# Designing a minibinder for a Mailhella phage tail assembly protein

The target is a phage tail assembly protein from Mailhella, or possibly one domain of it.

Target sequence: MNDVTPVTVTLNYPVQFGDELVTELKFTRRVRFSDMVDASAGALSMGDMARIIGRLTGQDRQVIMRLEGDDIARVMEAATPFLGSGRTTGE

Starting binder sequence: SEEEERRVRRLVEEAERAIRRAQEVIREGGEGAEEIRRELRRFMERIVEEIRRLNPEATGVPRMLDSPDADDDLGQAIIQLQFLILLLLFLLSQ

This is the structural model for those sequences.
């Protein structure tokens, strides 16, 4: 089975969510259709991106919406390999 | 620089027009999907180059394009390109 290489993003600006302080986001799986269902109807918004990233990291969308500073770009960049179909080209 | 910003915004506008054409292809039953999918991938490559120029540490983005001949549906390509556009515009606004 082809495994995706996990990516952990340690936040420069940890996010307080309820009583928890989120210090990192971890991507361990590629996107599924169900992760993108809310984005199927038109232009992709930053809110849609937050929803998708939340699902891929197991975090509430509001954690993603509260990212600060350079963490926004760092997390979006880290997410890009996980938005593919997961098809393996390799030998 | 202002020339680089203007170039990037023009590229984004071109890519957004291609996305609208791709969405129309889907609504019309998929005729021409291979041609527009290839066009979207070419835009993805151009946008990735601009992302890497603005943020040389964007190592994950090139892996998204490992398979140039994707059997993916057109909808997935649209979302991938939209994601890259949002990232590029965010980096440009820094």

All the structures and outcomes here are model predictions, and experiments might show something different.

## Outlying helices and position 90

Our first candidate carries Q23R, in the binder's first helix, and the predicted verdict is neutral for binding. The glutamine only grazes the target's G42, while the longer arginine hydrogen bonds to its backbone. The binder's R63 and Q76 also pick up contacts, but it all adds up to little, perhaps because exposed hydrogen bonds compete with water. The starting design remains our reference, the best design so far.

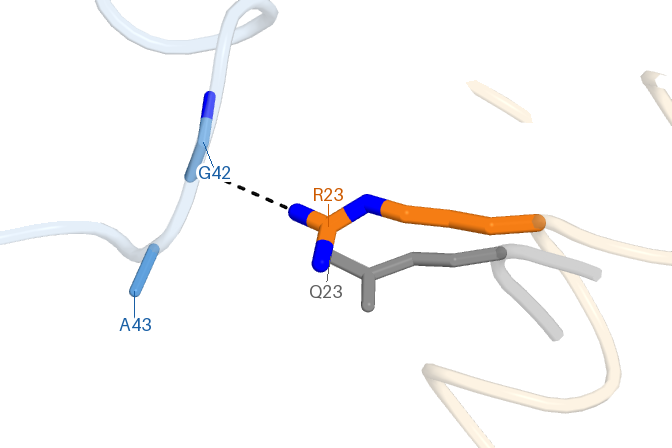
Q23R beside the target's G42 and A43, with the old side chain in gray, the new one in orange and target residues in blue. These views use one predicted model apiece and draw its polar contacts as dashes; the text counts only contacts that most of the models share.

Next comes A70Y+F90W, and there is reason to expect that it leaves binding about where it was. In binder helix 4, the alanine has no lasting contact, whereas tyrosine hydrogen bonds to the target's R30 and lies against R30 and G86. In helix 5, tryptophan keeps the phenylalanine's contact with the target's I72 but loses A73. A gain and a loss may cancel, though we cannot separate them. We keep neither substitution.

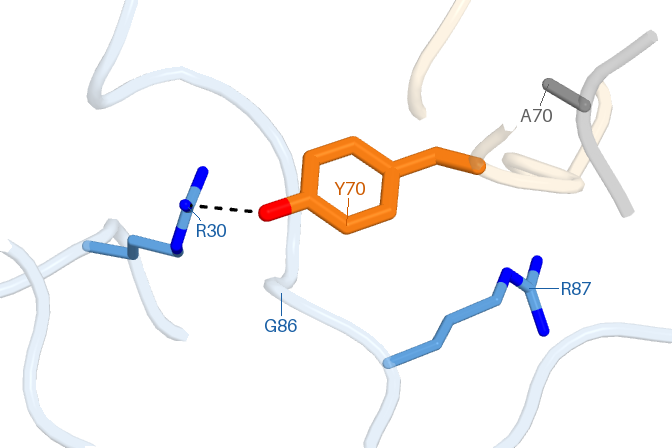
A70Y near the target's R30, G86 and R87, with the old binder laid onto the new pose.

The short version for F90V: likely better binding. Valine gives up the target's I72 and keeps A73, and the pose shifts, bringing the binder's M64 against the target's L83 and its Q76 against the target's M36. The benefit plausibly comes from how the whole binder settles, since position 90 itself touches less. This candidate becomes the reference.

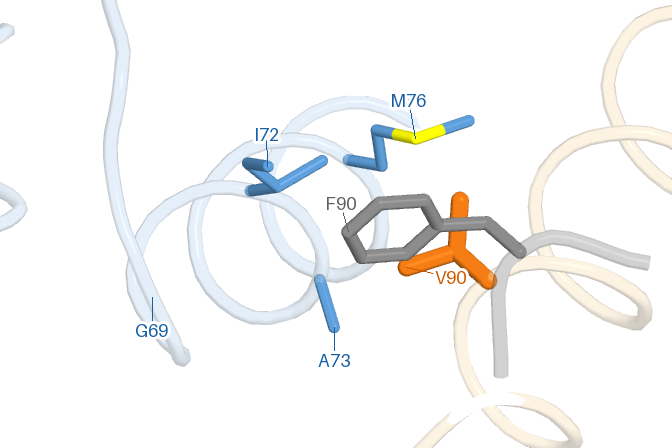
F90V with the target's G69, I72, A73 and M76.

## Along helix 5 and into the tail

One would expect the F83L candidate to bind far more weakly than the reference. The binder's F83, in the middle of helix 5, sits among the target's M49, I53, M76, T80 and L83, a largely hydrophobic pocket. With leucine, no reliable bound arrangement emerges. Leucine is greasy too, so the ring's size and shape seem to matter. F83 stays.

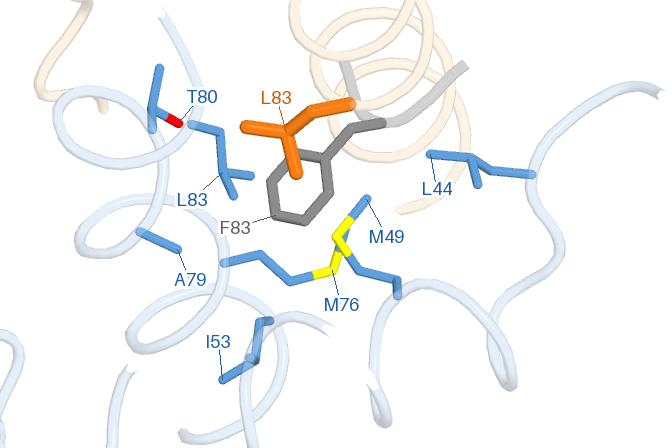
F83L among the target's L44, M49, I53, M76, A79, T80 and L83.

For Q94F, at the binder's last residue, the computed verdict is neutral. Glutamine and phenylalanine both just brush the target's G69, D70 and A73, so the ring apparently finds nowhere to bury itself. The binder's V90 gains the target's M46, while its M64 and Q76 lose their recent contacts. The reference stands.

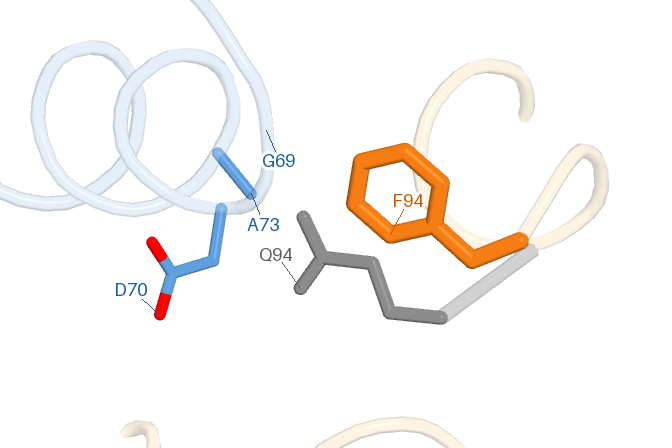
Q94F beside the target's G69, D70 and A73.

With F83N, there is reason to expect weaker binding. Asparagine still touches the target's M49 and L83, and it hydrogen bonds to T80 and the M76 backbone, but it loses I53. The pose shifts: the binder's T59 and G60 form backbone hydrogen bonds to the target's E77, while the bonds from its N55 and Q80 disappear. The new polar contacts may explain why the predicted penalty is milder than with leucine, but they do not appear to replace the ring, which we keep.

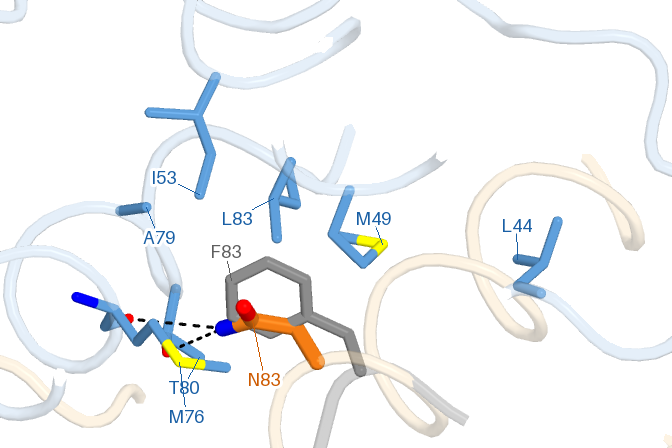
F83N among the target's L44, M49, I53, M76, A79, T80 and L83.

The short version for I79E: likely worse binding. One turn before the binder's F83, isoleucine rests against the target's M36, A39 and S40. Glutamate trades these for F33, and the binder's F83 loses the target's I53. A charge is probably a poor match for this mostly nonpolar patch, and we drop the substitution.

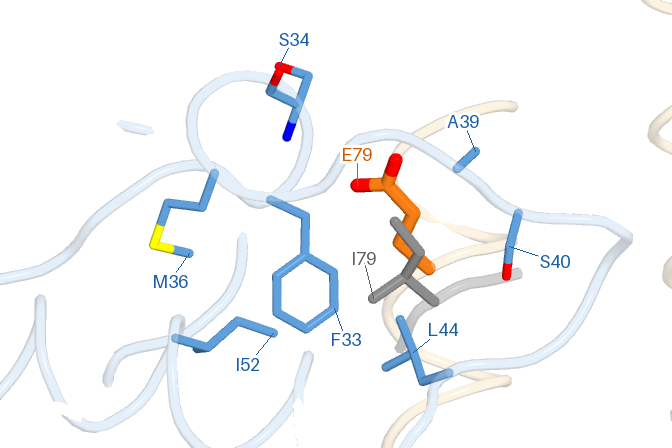
I79E with nearby target residues, including F33, M36, A39 and S40.

One would expect the Q76R candidate to bind more tightly than the reference. Early in helix 5, the glutamine leans on the target's M36, whereas arginine reaches S85 in a target loop. Its long, flexible side chain may suit that polar edge, although no salt bridge appears and the contacts explain the gain only partly. This is our new reference, carrying Q76R+F90V.

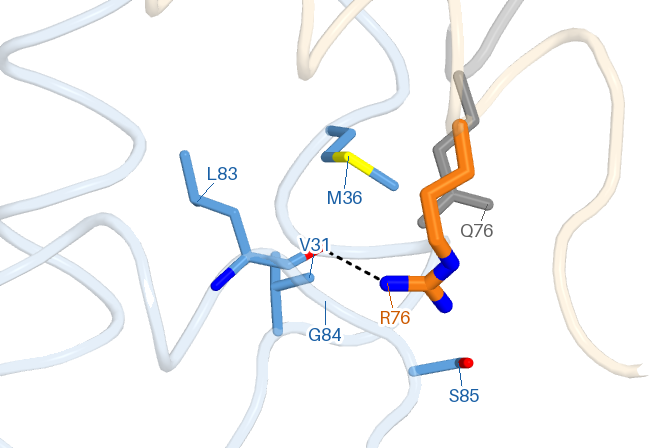
Q76R with the target's V31, M36, L83, G84 and S85.

Now L86K, where the predicted verdict is neutral. The helix 5 leucine touches the target's L44 and M46, and lysine touches M49 instead. Lysine may be laying its hydrocarbon stem along the methionine while its charge stays in water, which would explain the tolerance. We stay with leucine.

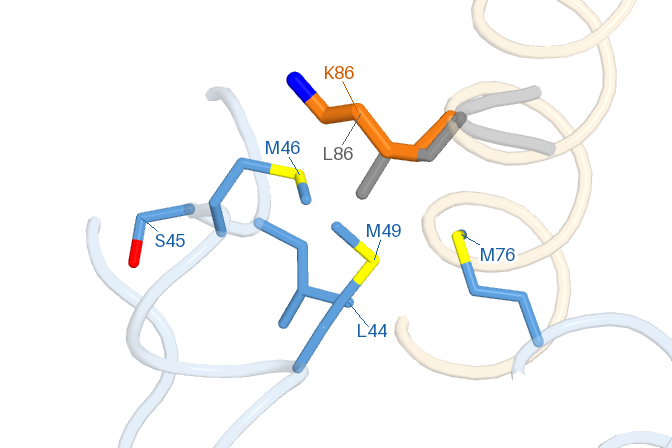
L86K with the target's L44, S45, M46, M49 and M76.

## The middle turns of helix 5

There is reason to expect that L84Y+V90L makes binding much weaker. Tyrosine presses against the target's T80, which the leucine only skims. At position 90, leucine exchanges the target's M46 for I72 and keeps A73, while the binder's L91 loses A73. Added bulk may disturb how the helix lies, but we cannot tell which substitution is responsible, and the even larger tryptophan was tolerated at 90 in another setting. Neither is carried forward.

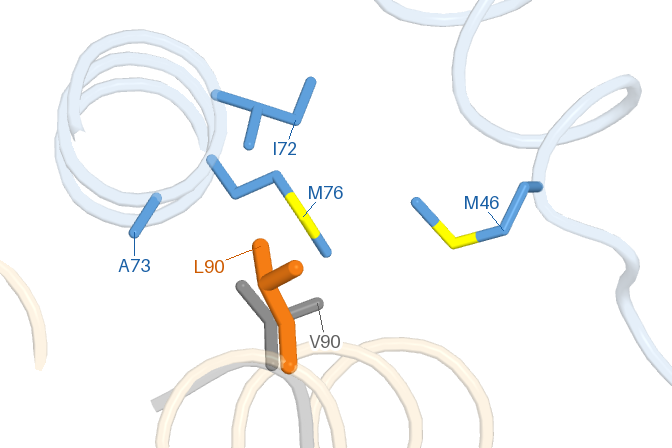
V90L with the target's M46, I72, A73 and M76.

The short version for L87M: likely far worse binding. The binder's L87 lies against A73, M76 and E77 on a target helix, and with methionine the model cannot place the binder with confidence. That is striking for so conservative a change. Leucine's branched shape may fit where a flexible, unbranched chain does not, but we have no dependable new contacts to check. L87 stays.

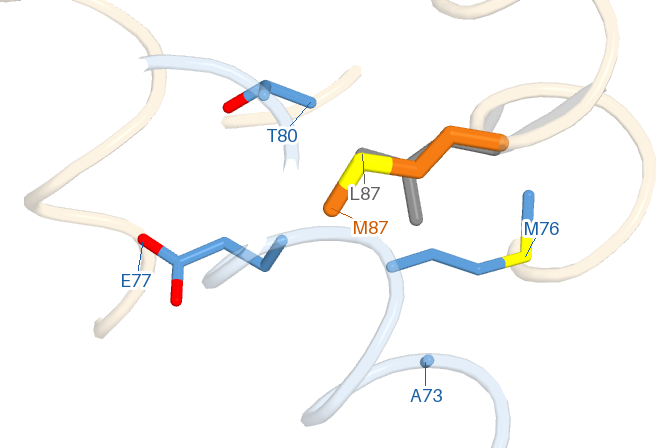
L87M with the target's A73, M76, E77 and T80.

One would expect the F83I+Q94M candidate to bind far more weakly than the reference. It replaces both the ring in the pocket, which in this reference also touches the target's L44, and the loosely engaged terminal glutamine. No trustworthy pose results. The earlier single substitutions make position 83 the likelier cause, though this pair does not isolate it. The reference is unchanged.

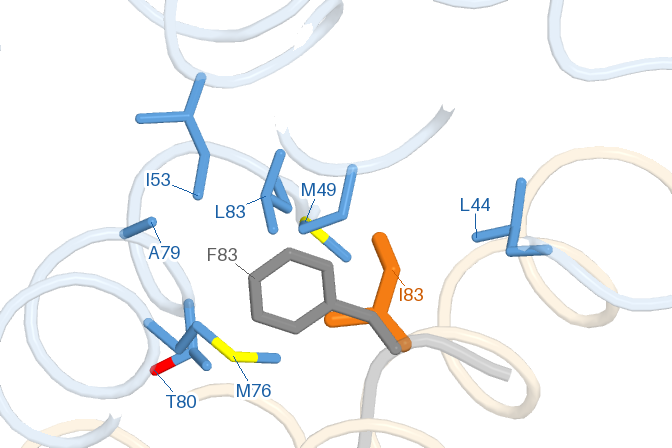
F83I among the target's L44, M49, I53, M76, A79, T80 and L83.

For Q80W, the computed verdict is strongly destabilizing for binding. The binder's Q80 hydrogen bonds to the backbone of the target's L83. Tryptophan lies against L83 and G84 without making that bond, and the binder's R63 and M64 lose their contacts with the target's P81 and L83. This spot seems to need a slim polar partner for the backbone, so we retain glutamine.

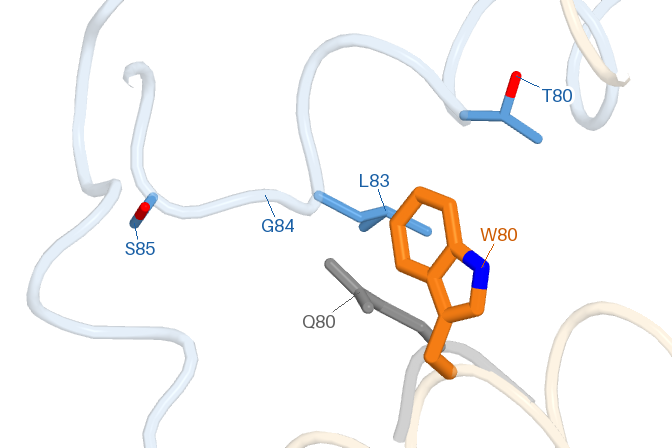
Q80W with the target's T80, L83, G84 and S85.

There is reason to expect that F83A+L86M makes binding much weaker. Alanine leaves only a methyl group where the ring filled the pocket, and methionine replaces the leucine beside the target's L44 and M46. The binder's placement becomes uncertain. Since position 86 tolerated lysine, an emptied pocket is the more plausible culprit, though both changed together. We discard the pair.

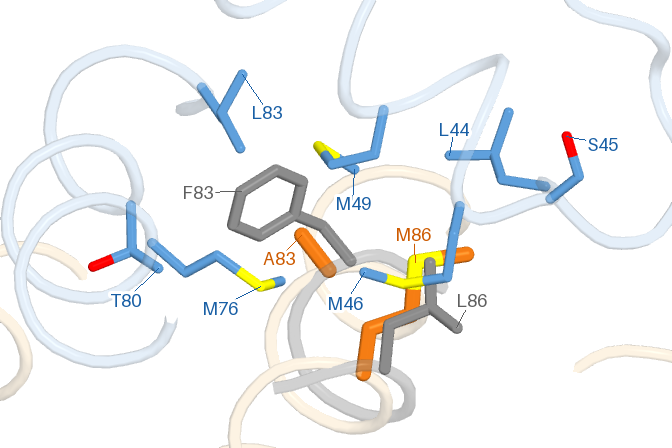
F83A+L86M with target residues including L44, M46, M49, M76 and L83.

We return to F83L, now on the reference containing R76, and the short version is: likely far worse binding. This time we have contacts to read. Leucine keeps the target's L44, M49 and L83 but no longer reaches I53, M76 or T80. Farther along, the binder's V90 gains the target's M76, but both it and L87 lose A73. Underfilling the pocket seems to unsettle the neighboring turns as well. We keep F83.

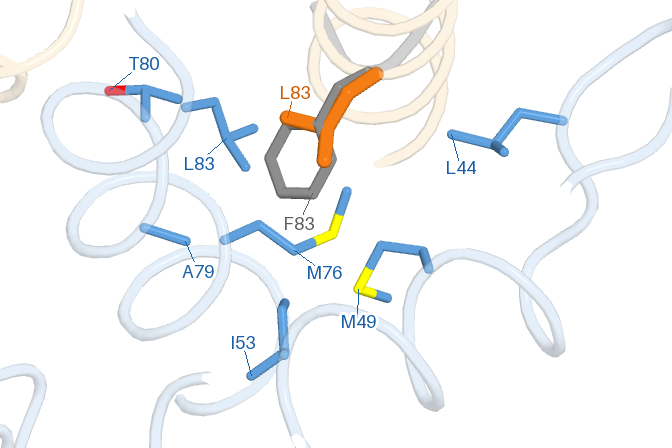
F83L on the R76 background, among the target's L44, M49, I53, M76, A79, T80 and L83.

## The flanks of the helix 5 contact

One would expect the L91K candidate to bind more weakly than the reference. Late in helix 5, lysine exchanges the leucine's contact with the target's A73 for a salt bridge to E77. The binder's G60 gains a backbone hydrogen bond to the target's T80, but its V61 loses the target's E77 and its L87 loses A73. An exposed salt bridge apparently does not repay the lost packing, and L91 stays.

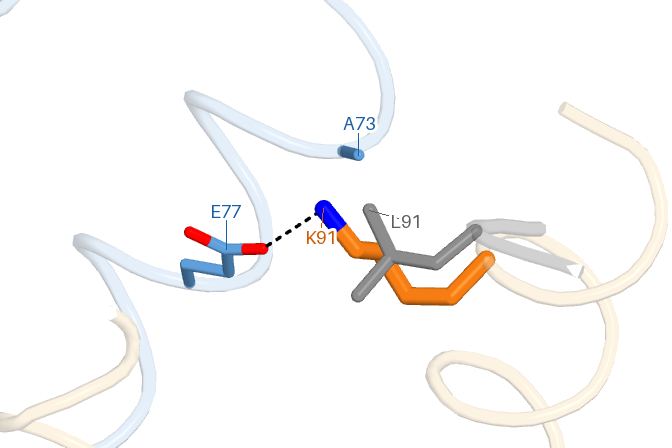
L91K with the target's A73 and E77.

For M64L+I79F, the predicted verdict is stabilizing for binding. In binder helix 3, leucine keeps the methionine's contact with the target's L83 and lets go of T80. At position 79, isoleucine touches the target's M36 and A39, whereas phenylalanine spreads across V31, M36, L44, I52 and L83. A broad ring plausibly suits this hydrophobic patch, consistent with glutamate's poor showing, but neither substitution is tested alone, so the credit belongs to the pair. We carry both forward.

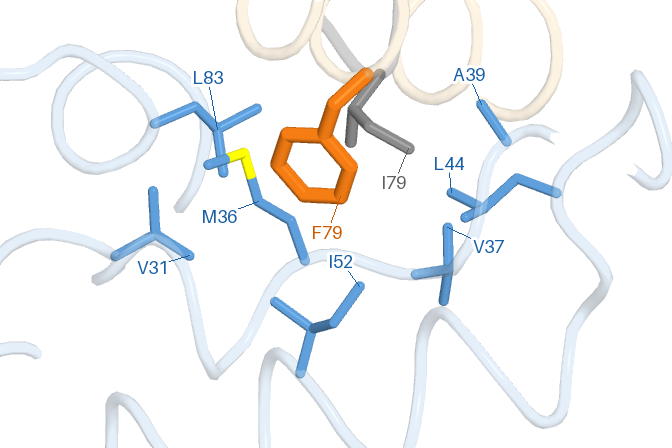
I79F with the target's V31, M36, V37, A39, L44, I52 and L83.

## The whole interface

That last candidate is the best overall. It carries M64L+Q76R+I79F+F90V, has a confidently modelled interface, and is predicted to bind far better than the starting design.

Final binder sequence: SEEEERRVRRLVEEAERAIRRAQEVIREGGEGAEEIRRELRRFMERIVEEIRRLNPEATGVPRLLDSPDADDDLGRAIFQLQFLILLLLVLLSQ

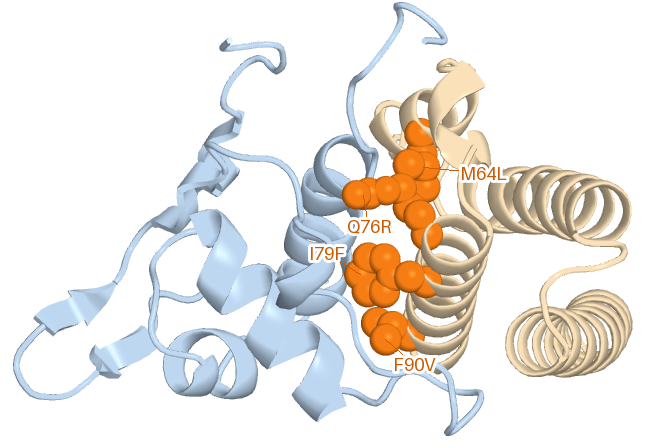
The final complex, with the target in pale blue, the binder in pale orange and the side chains that differ from the start as orange spheres.

So what does this target want? The predictions favor a helix that lays well-fitted hydrophobic side chains into its nonpolar surface. At the center, they favor phenylalanine at binder position 83, in the pocket formed by the target's L44, M49, I53, M76, T80 and L83. They favor a nonpolar residue at 79, with phenylalanine doing best when accompanied by leucine at 64. Leucines at 87 and 91 and a compact valine at 90 cover the target's surface around A73.

At the edge, they favor glutamine at binder position 80 and arginine at 76. In the final model, both hydrogen bond to the backbone of the target's L83, and the arginine also touches M36, G84 and S85. Binder positions 23, 86 and 94 look more forgiving.

The predictions argue against smaller side chains at 83, methionine at 87, tryptophan at 80, a negative charge at 79, and trading the packing at 91 for a salt bridge. On this target, they favor preserving the hydrophobic fit over adding polar contacts at its expense.